# Shaping a helical minibinder to an MD-2-related lipid-recognition protein

The binder covers a largely hydrophobic patch of strands and loops, edged with polar and charged side chains, on an MD-2-related lipid-recognition domain-containing protein from Cyprinidae. It has 89 residues in three helices, and helix 3 makes most of the contacts. All structures and binding effects here are computed estimates that only experiments could confirm.

Target sequence: MLQTDVPMRSPILINIGSRLPLPLEKDTSMEPEPLKKRRSHDQTNLVQSQNPQWPLHTVCDTEKITVTYRSCDLLQDVGFTFLPCPERLTDLIKIRLALILRQPIDELYSSYELWLHGRSIPLLNQDEPLCLPHFPRFKFCGSRRGEIITVESSFKSNIHILLKANFDLKLRATNQDGFLIACVNATLSFH

Starting binder: NKKKKEKEKKIFMEYAKKIEKELEETVREIFKEKGKSEEEIEEAVKYLKENLKEMAEQIVEKMENLAEAMLAVPIIKILLVIEAAQLAA

Co-folded model of the target and the binder:
């Protein structure tokens, strides 16, 4: 029964890396296979490229709060959970993020923007280094290409949200070479 | 072991103070935009900074891995700015 601790009930987290170029991809070009040409299927991929939207994920959908997100990284989706889905932000909140690392992160720089709908400038526009030699290190700092990054955090807040409002949160992270590691657009709607 | 814990706590508290300063600047801008008085601004700043400090202290006290604790602080800042926007409305 310890196996049920795995988030098998969150198939989004399990499927995050299914769209990545896998090193286990079998190269059948050595075999003179008539082409099941991936190019004829590339038409479907080209349509996705011209309108490259990952699925919109619903993390919370209660009478008090709706939280949705979508990956803005063209190369991968991202797993994010917000458990329990709080009726009030004074509850214990567990946040979980999962992605497959496409490039190493000896250094990692995040950037986030928080927008209130109807406002012409962001409430927050902040750069935040996450992995540096002298900055507090996460276990995932220094991770290599192909590793799965799973980050969990839990906290109890005493924040009260009382008014109907809609916020957008844009999160980006890049490594030491400027490669995009993660990109997330989220919407938080308080009813 | 004790020395490691104290160094990690110091690093975490320095980070929390940086975030606290950023929160204060943001809250002041939000409240000024809404035409709030300096007294209202100072009350909101004090309230929100105390909340951040309280949550940061709870995280430090209960977390075994201070590196993972560092992730929670920016998230809490985002939530506190959301609350600030609500309070200023």
């Amino acid at each position: 029964m310890l196996q049920t601790d795995v988030p098998m009930r969150s198939p989004i987290l399990i499927n995050i890396g299914s769209r990545l170029p896998l090193p286990l991809e079998k190269d059948t070009s050595m075999e003179p296979e008539p082409l099941k040409k991936r190019r004829s299927h590339d038409q479907t991929n080209l349509v996705q490229s011209q309108n490259p939207q990952w699925p919109l994920h619903t993390v919370c959908d209660t009478e008090k709060i709706t939280v949705t997100y979508r990956s803005c990284d063209l190369l991968q989706d991202v797993g994010f959970t917000f458990l329990p889905c709080p009726e009030r932000l004074t509850d214990l909140i567990k946040i979980r993020l999962a992605l497959i690392l496409r490039q190493p992160i000896d250094e990692l720089y995040s950037s986030y923007e928080l927008w209130l709908h109807g406002r012409s400038i962001p409430l927050l526009n902040q750069d935040e280094p996450l992995c540096l030699p002298h900055f507090p290190r996460f276990k995932f700092c220094g991770s290599r290409r192909g590793e799965i990054i799973t980050v969990e955090s839990s906290f109890k807040s005493n924040i009260h949200i009382l008014l109907k409002a809609n916020f957008d949160l844009k999160l980006r992270a890049t490594n030491q070479d400027g490669f995009l590691i993660a990109c997330v657009n989220a919407t938080l709607s308080f009813h | 072991n004790k020395k490691k814990k104290e160094k990690e706590k110091k690093i975490f508290m320095e980070y929390a103070k940086k975030i606290e300063k950023e929160l204060e600047e943001t809250v002041r801008e939000i409240f000024k935009e809404k035409g709030k008085s300096e007294e209202e601004i100072e009350e909101a700043v004090k309230y929100l900074k105390e909340n951040l400090k309280e949550m940061a202290e709870q995280i430090v006290e209960k977390m075994e891995n201070l590196a993972e604790a560092m992730l929670a602080v920016p998230i809490i800042k985002i939530l506190l700015v959301i609350e600030a926007a609500q309070l200023a409305a």

Each variant carries replacements in the binder and is compared with the template, the best design up to that point.

## Helix 3 and its flanks

What do E22K, T26Y, E68H and Q86M do together? Binder Glu22 lies near the like-charged target Glu128, Thr26 and Glu68 only graze the target, and Gln86 hydrogen-bonds to the backbone of target Leu163. The variant ranks far worse. No reliable pose emerges. Methionine's side chain cannot donate a hydrogen bond, but any of the four replacements could be responsible.

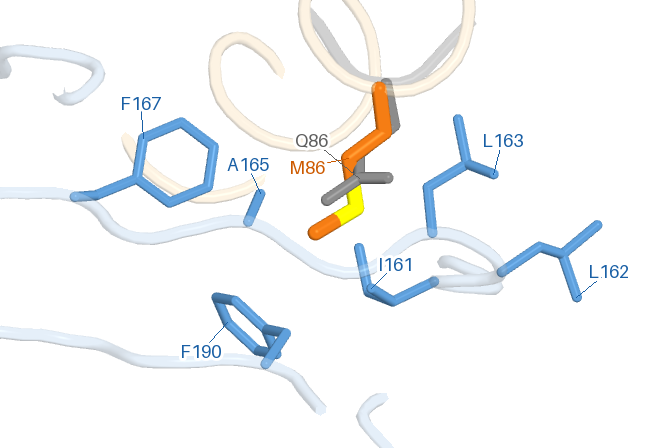
Q86M beside target Ile161, Leu162 and Leu163, with the old side chain gray, the new one orange and target residues blue. In every panel, a dashed line is a polar contact in that particular model; a bond that most other predictions lack is treated as absent in the text.

How does K77Q fare alone? Binder Lys77 rests on target Leu124 and hydrogen-bonds to target Gln126. Predicted binding is improved, and this becomes the template. Gln77 keeps the Leu124 contact and bonds to target Tyr112 instead, while binder Glu68 gains a backbone hydrogen bond to target Ser153. A neutral amide probably suits this partly hydrophobic site better than a charge.

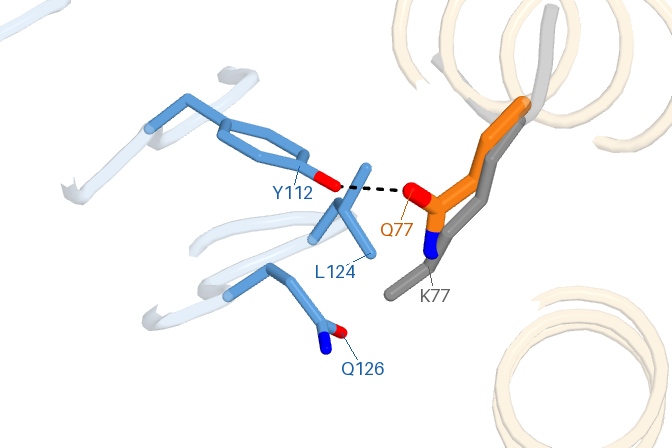
K77Q with target Tyr112, Leu124 and Gln126.

What about Q86E? Binder Gln86 touches target Ile161 and Leu163 and bonds to the backbone of target Leu162 and Leu163. This variant comes out far behind in the prediction. Glu86 keeps those contacts, but the pose shifts: binder Glu83 loses its bond to the target His160 backbone, and binder Ala85 leaves target Leu123. Repulsion between Glu86 and Glu83, one helical turn apart, may contribute.

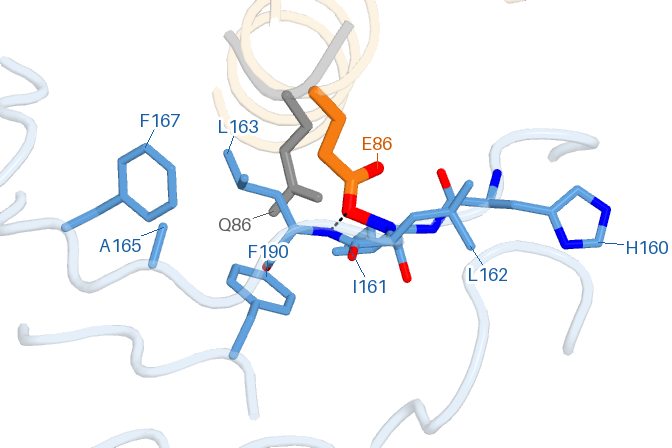
Q86E with target His160, Ile161, Leu162 and Leu163.

What follows from I19L, E54S, L66M and I78P? Of the original residues, only binder Ile78 is firmly engaged, against target Tyr112, Leu114 and Leu169. The variant is greatly inferior by the score, and its placement is uncertain. Proline is the likeliest cause, since it disrupts helices and would shrink a central hydrophobic contact.

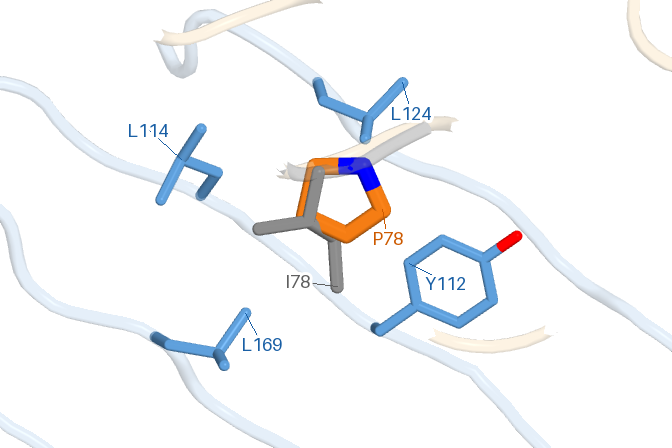
I78P overlaid on the template's pose, with target Tyr112, Leu114 and Leu169.

How about E33Q, E61S, A69L and A85Q? Binder Glu33 forms a salt bridge with target Arg119, Ala85 sits against target Leu123 and Phe167, and the others contribute little contact. Predicted binding is sharply reduced, with no dependable pose. Neutralizing the bridge and putting an amide against hydrophobic side chains are both plausible costs.

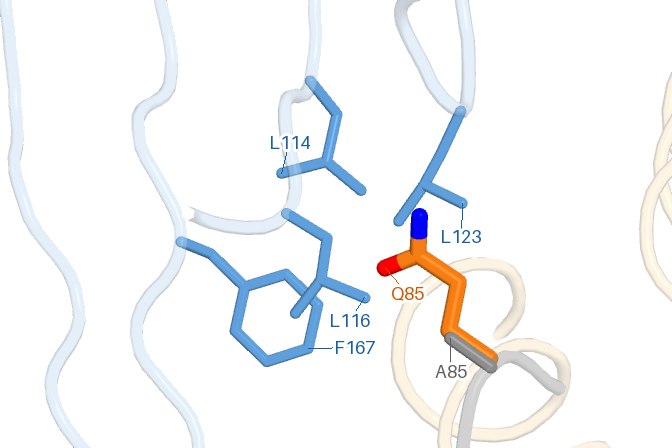
A85Q overlaid on the template's pose, with target Leu116, Leu123 and Phe167.

What happens with E68K and A72F? The backbone of binder Glu68 bonds to target Ser153, and binder Ala72 touches target Phe155. The pair ranks worse. Phe72 spreads over target Ser153, Ser154 and Phe155, but Lys68 makes no lasting contact, and helix 1 loses contacts with target Glu128 as the pose shifts. The larger ring may push the binder out of position.

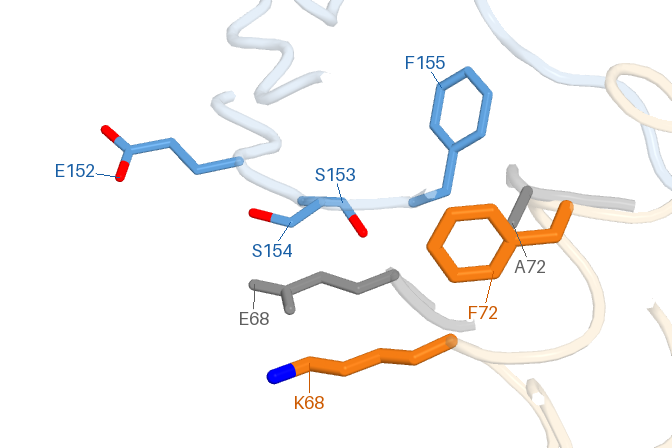
A72F and E68K with target Glu152, Ser153, Ser154 and Phe155.

And if E68V and A72L come with Q77R and E83M? Besides the Ser153 and Phe155 contacts just described, this involves binder Gln77's bond to target Tyr112 and Glu83's to the target His160 backbone. The set is predicted to diminish binding greatly. Arg77 keeps its bond and bridges to target Glu128, but Val68 and Met83 disengage, and both Leu72 and binder Ile76 are off target Phe155. These losses apparently outweigh the new bridge.

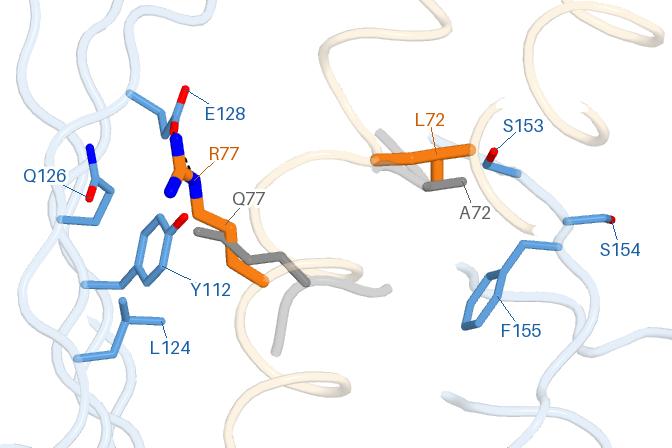
Q77R and A72L with target Tyr112, Glu128, Ser153 and Phe155.

## The helix 1 edge

What is the effect of Y15W with E33I? Binder Tyr15 hydrogen-bonds to target Glu128, and binder Glu33 pairs with target Arg119. The variant ranks much worse. Trp15 still touches Glu128 but without the bond, and Ile33 merely brushes Arg119. These charged partners seem to need complementary polar groups, although the two losses cannot be separated.

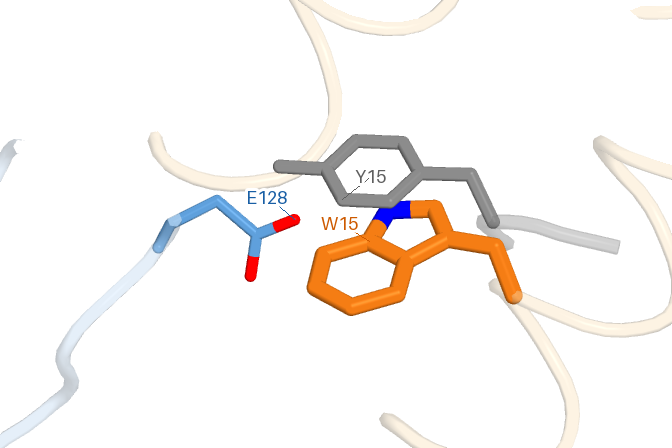
Y15W with target Glu128.

What does I11Y do, given that binder Ile11 has no persistent target contact? Predicted binding is essentially unchanged, so the template stays. Tyr11 reaches target Pro136, a peripheral contact that seems to add little.

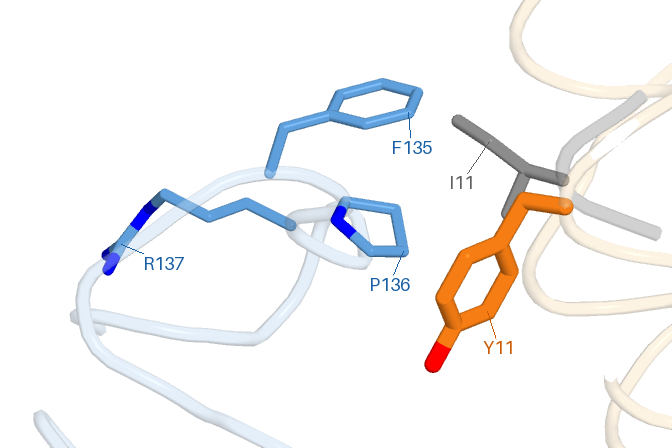
I11Y with target Phe135, Pro136 and Arg137.

## The middle of helix 3

How do K7Y and L79S compare with the template? Binder Lys7 is clear of the target, while Leu79 lies against target Phe155 and Ile159. They come out behind in the prediction. Tyr7 engages nothing, Ser79 retains only Ile159, and the pose moves. A small polar residue probably fills this hydrophobic site poorly.

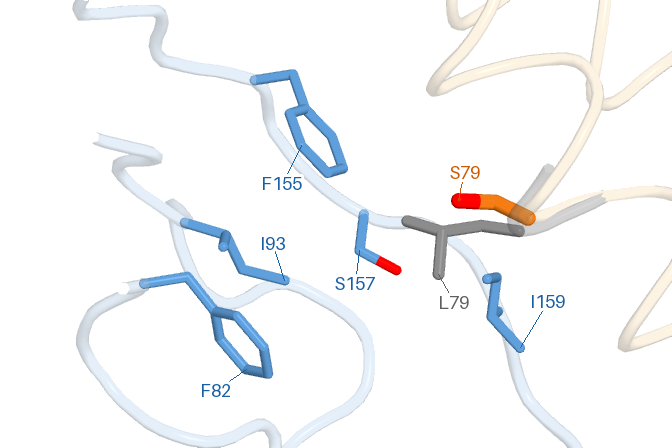
L79S with target Phe155, Ser157 and Ile159.

What of E57A and V81L? Binder Glu57 has no regular partner on the target, and Val81 contacts target Leu114 and Leu124. The variant is far inferior by the score. Ala57 stays unengaged, Leu81 loses Leu114, and binder contacts with target Glu128, Val151 and Ser153 disappear. Leucine's longer shape may fit badly where valine sits.

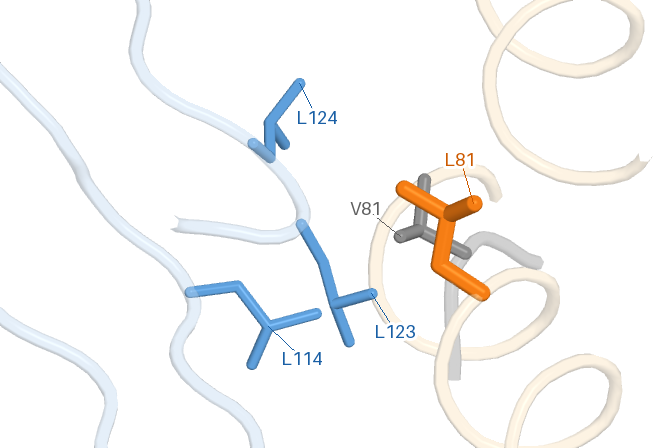
V81L with target Leu114, Leu123 and Leu124.

Where do E57K and Q77Y lead? Binder Glu57 is again away from the target, whereas Gln77 bonds to target Tyr112 and touches target Leu124. Predicted binding is strongly reduced. Lys57 finds no partner, and Tyr77 keeps only Leu124, suggesting that the lost hydrogen bond matters.

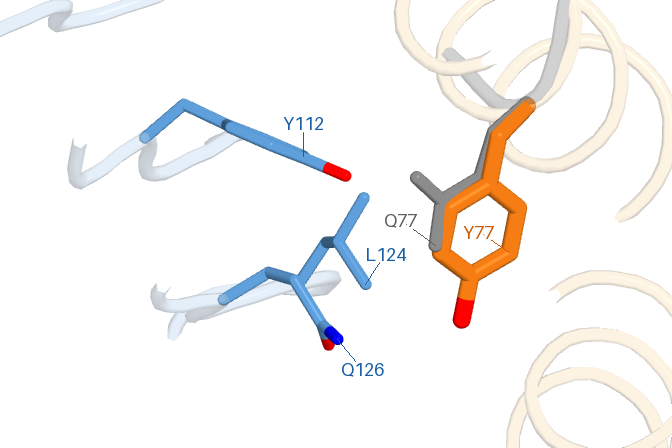
Q77Y with target Tyr112, Leu124 and Gln126.

How do K2E, N51E, I75A and Q86E behave together? Binder Lys2 is unengaged, Asn51 bonds to the target Asn158 backbone, Ile75 touches target Ile95 and Phe155, and Gln86 holds the backbone of target Leu162 and Leu163. The combination ranks worse. Glu51 loses its bond and Ala75 loses Ile95. As with Q86E alone, binder Glu83 and Ala85 let go of target His160 and Leu123, so several costs may be involved.

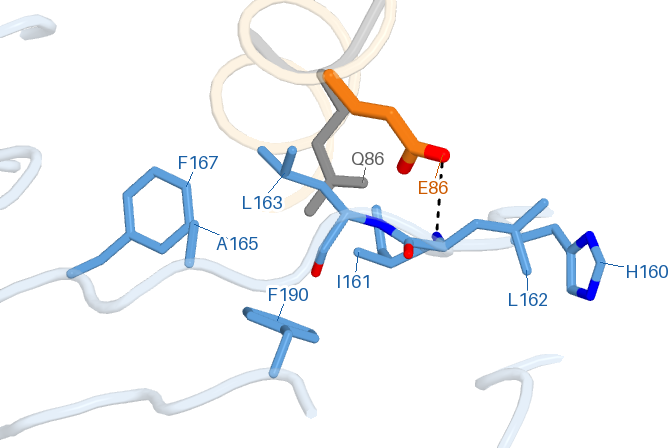
Q86E with target His160, Ile161, Leu162 and Leu163.

## The two ends of helix 3

What do N65D and A67G bring? Binder Asn65, in the loop before helix 3, has no stable target contact, and Ala67 touches target Phe138. The pair is superior by the score and becomes the template. Asp65 forms a salt bridge with target Lys139, Gly67 scarcely touches the target, and binder Met70 settles on target Phe135. The added charge or the extra room could explain the gain.

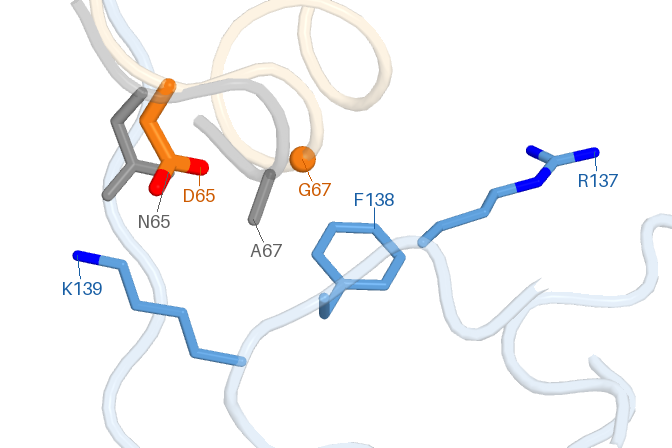
A67G and N65D with target Arg137, Phe138 and Lys139.

What happens when Q77Y is paired with Q86I? Binder Gln77 bonds to target Tyr112, and Gln86 to the backbone of target His160, Leu162 and Leu163. The variant is predicted to diminish binding. It adopts a different pose, with Tyr77 on target Ser157 and Ile159, and Ile86 grazing target Leu97, Phe140 and Val151. The two amides may help fix the binder's orientation.

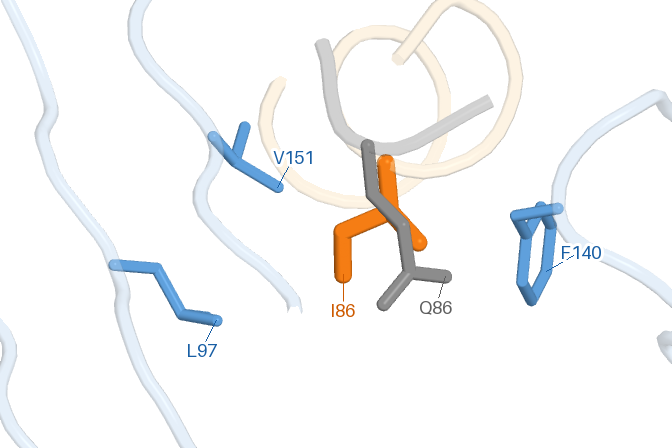
Q86I with target Leu97, Phe140 and Val151, the template overlaid on the variant's pose.

How about Y15H and Q86R? Binder Tyr15 bonds to target Glu128, and Gln86 to that same stretch of target backbone. The pair comes out far behind in the prediction, without a trustworthy pose. Histidine may be too short to reach Glu128, and arginine too long for the backbone site.

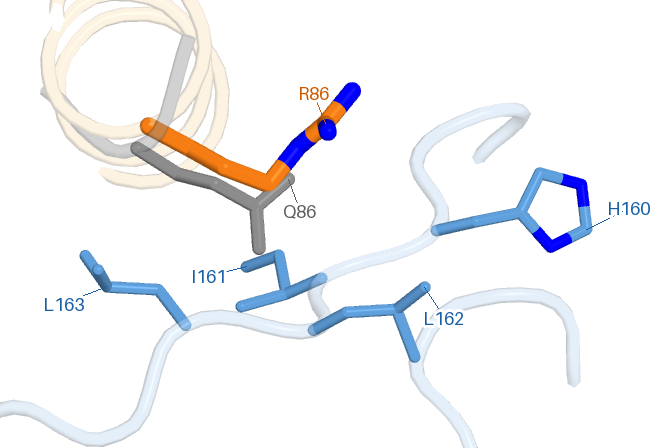
Q86R with target His160, Ile161, Leu162 and Leu163.

What results from P74R, E83K, A85V and Q86E? Binder Pro74 touches target Tyr112, Glu83 touches target Ile159 and His160, Ala85 touches target Phe167, and Gln86 grips the target backbone. Predicted binding is improved, making this the template. Arg74 bonds to Tyr112 and bridges to target Glu128, while Val85 contacts target Leu123, Leu163 and Phe167. Lys83 bonds to the His160 backbone, and Glu86 to that of target Leu162 and Leu163. Lys83 may accommodate Glu86 by removing the neighboring negative charge, though no single replacement can be credited.

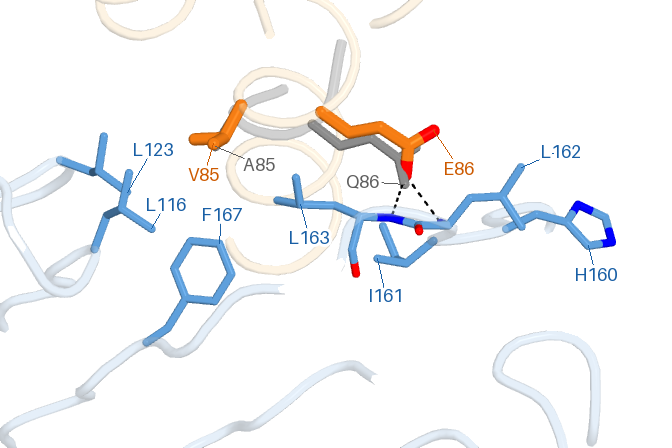
Q86E and A85V with target Leu123, Leu162, Leu163 and Phe167.

What changes with K21E, M63L, D65S and G67A? Binder Lys21 and Met63 are off the interface, Asp65 now only skims target Lys139, and Gly67 skims target Arg137 and Phe138. The variant ranks about the same and is not carried forward. Ser65 is unengaged, while Ala67 rests on Arg137 and Phe138. In this setting, neither Asp65 nor Gly67 appears essential.

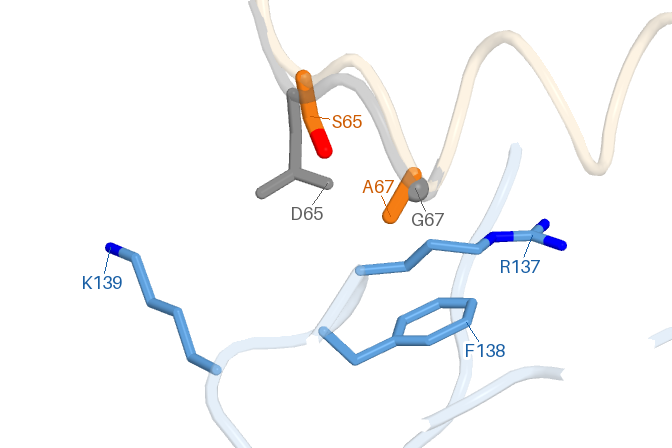
G67A and D65S with target Arg137, Phe138 and Lys139.

## The whole interface

The best design carries N65D, A67G, P74R, K77Q, E83K, A85V and Q86E. It ranks far better than the start, with a confidently predicted interface.

Final binder: NKKKKEKEKKIFMEYAKKIEKELEETVREIFKEKGKSEEEIEEAVKYLKENLKEMAEQIVEKMEDLGEAMLAVRIIQILLVIKAVELAA

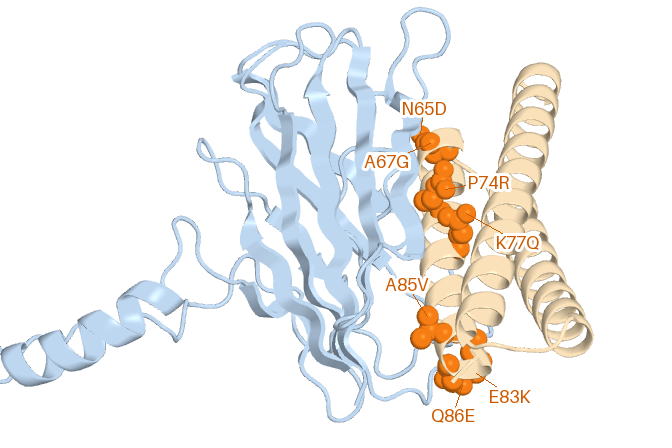
The final complex, with the target pale blue, the binder pale orange and side chains that differ from the start as orange spheres.

The predictions favor an unbroken helix 3 with a closely fitted hydrophobic face. Binder Ile75, Ile76 and Leu79 cover target Phe155, while Ile78, Val81, Ile82 and Val85 fill the patch formed by target Leu114, Leu123, Ile161 and Phe167.

Around this core they favor matched polar groups: binder Gln77 and Arg74 for target Tyr112, Arg74 and Tyr15 for target Glu128, and Glu33 for target Arg119. Binder position 86 suits a hydrogen-bonding partner for the target Leu162 and Leu163 backbone, either glutamine or a glutamate accompanied by Arg74, Lys83 and Val85.

Judging mostly from combined replacements, the predictions disfavor proline at binder position 78, bulk at 72, leucine at 81, tyrosine at 77, smaller side chains at 75 and 79, polar ones at 79 and 85, and glutamates at both 83 and 86.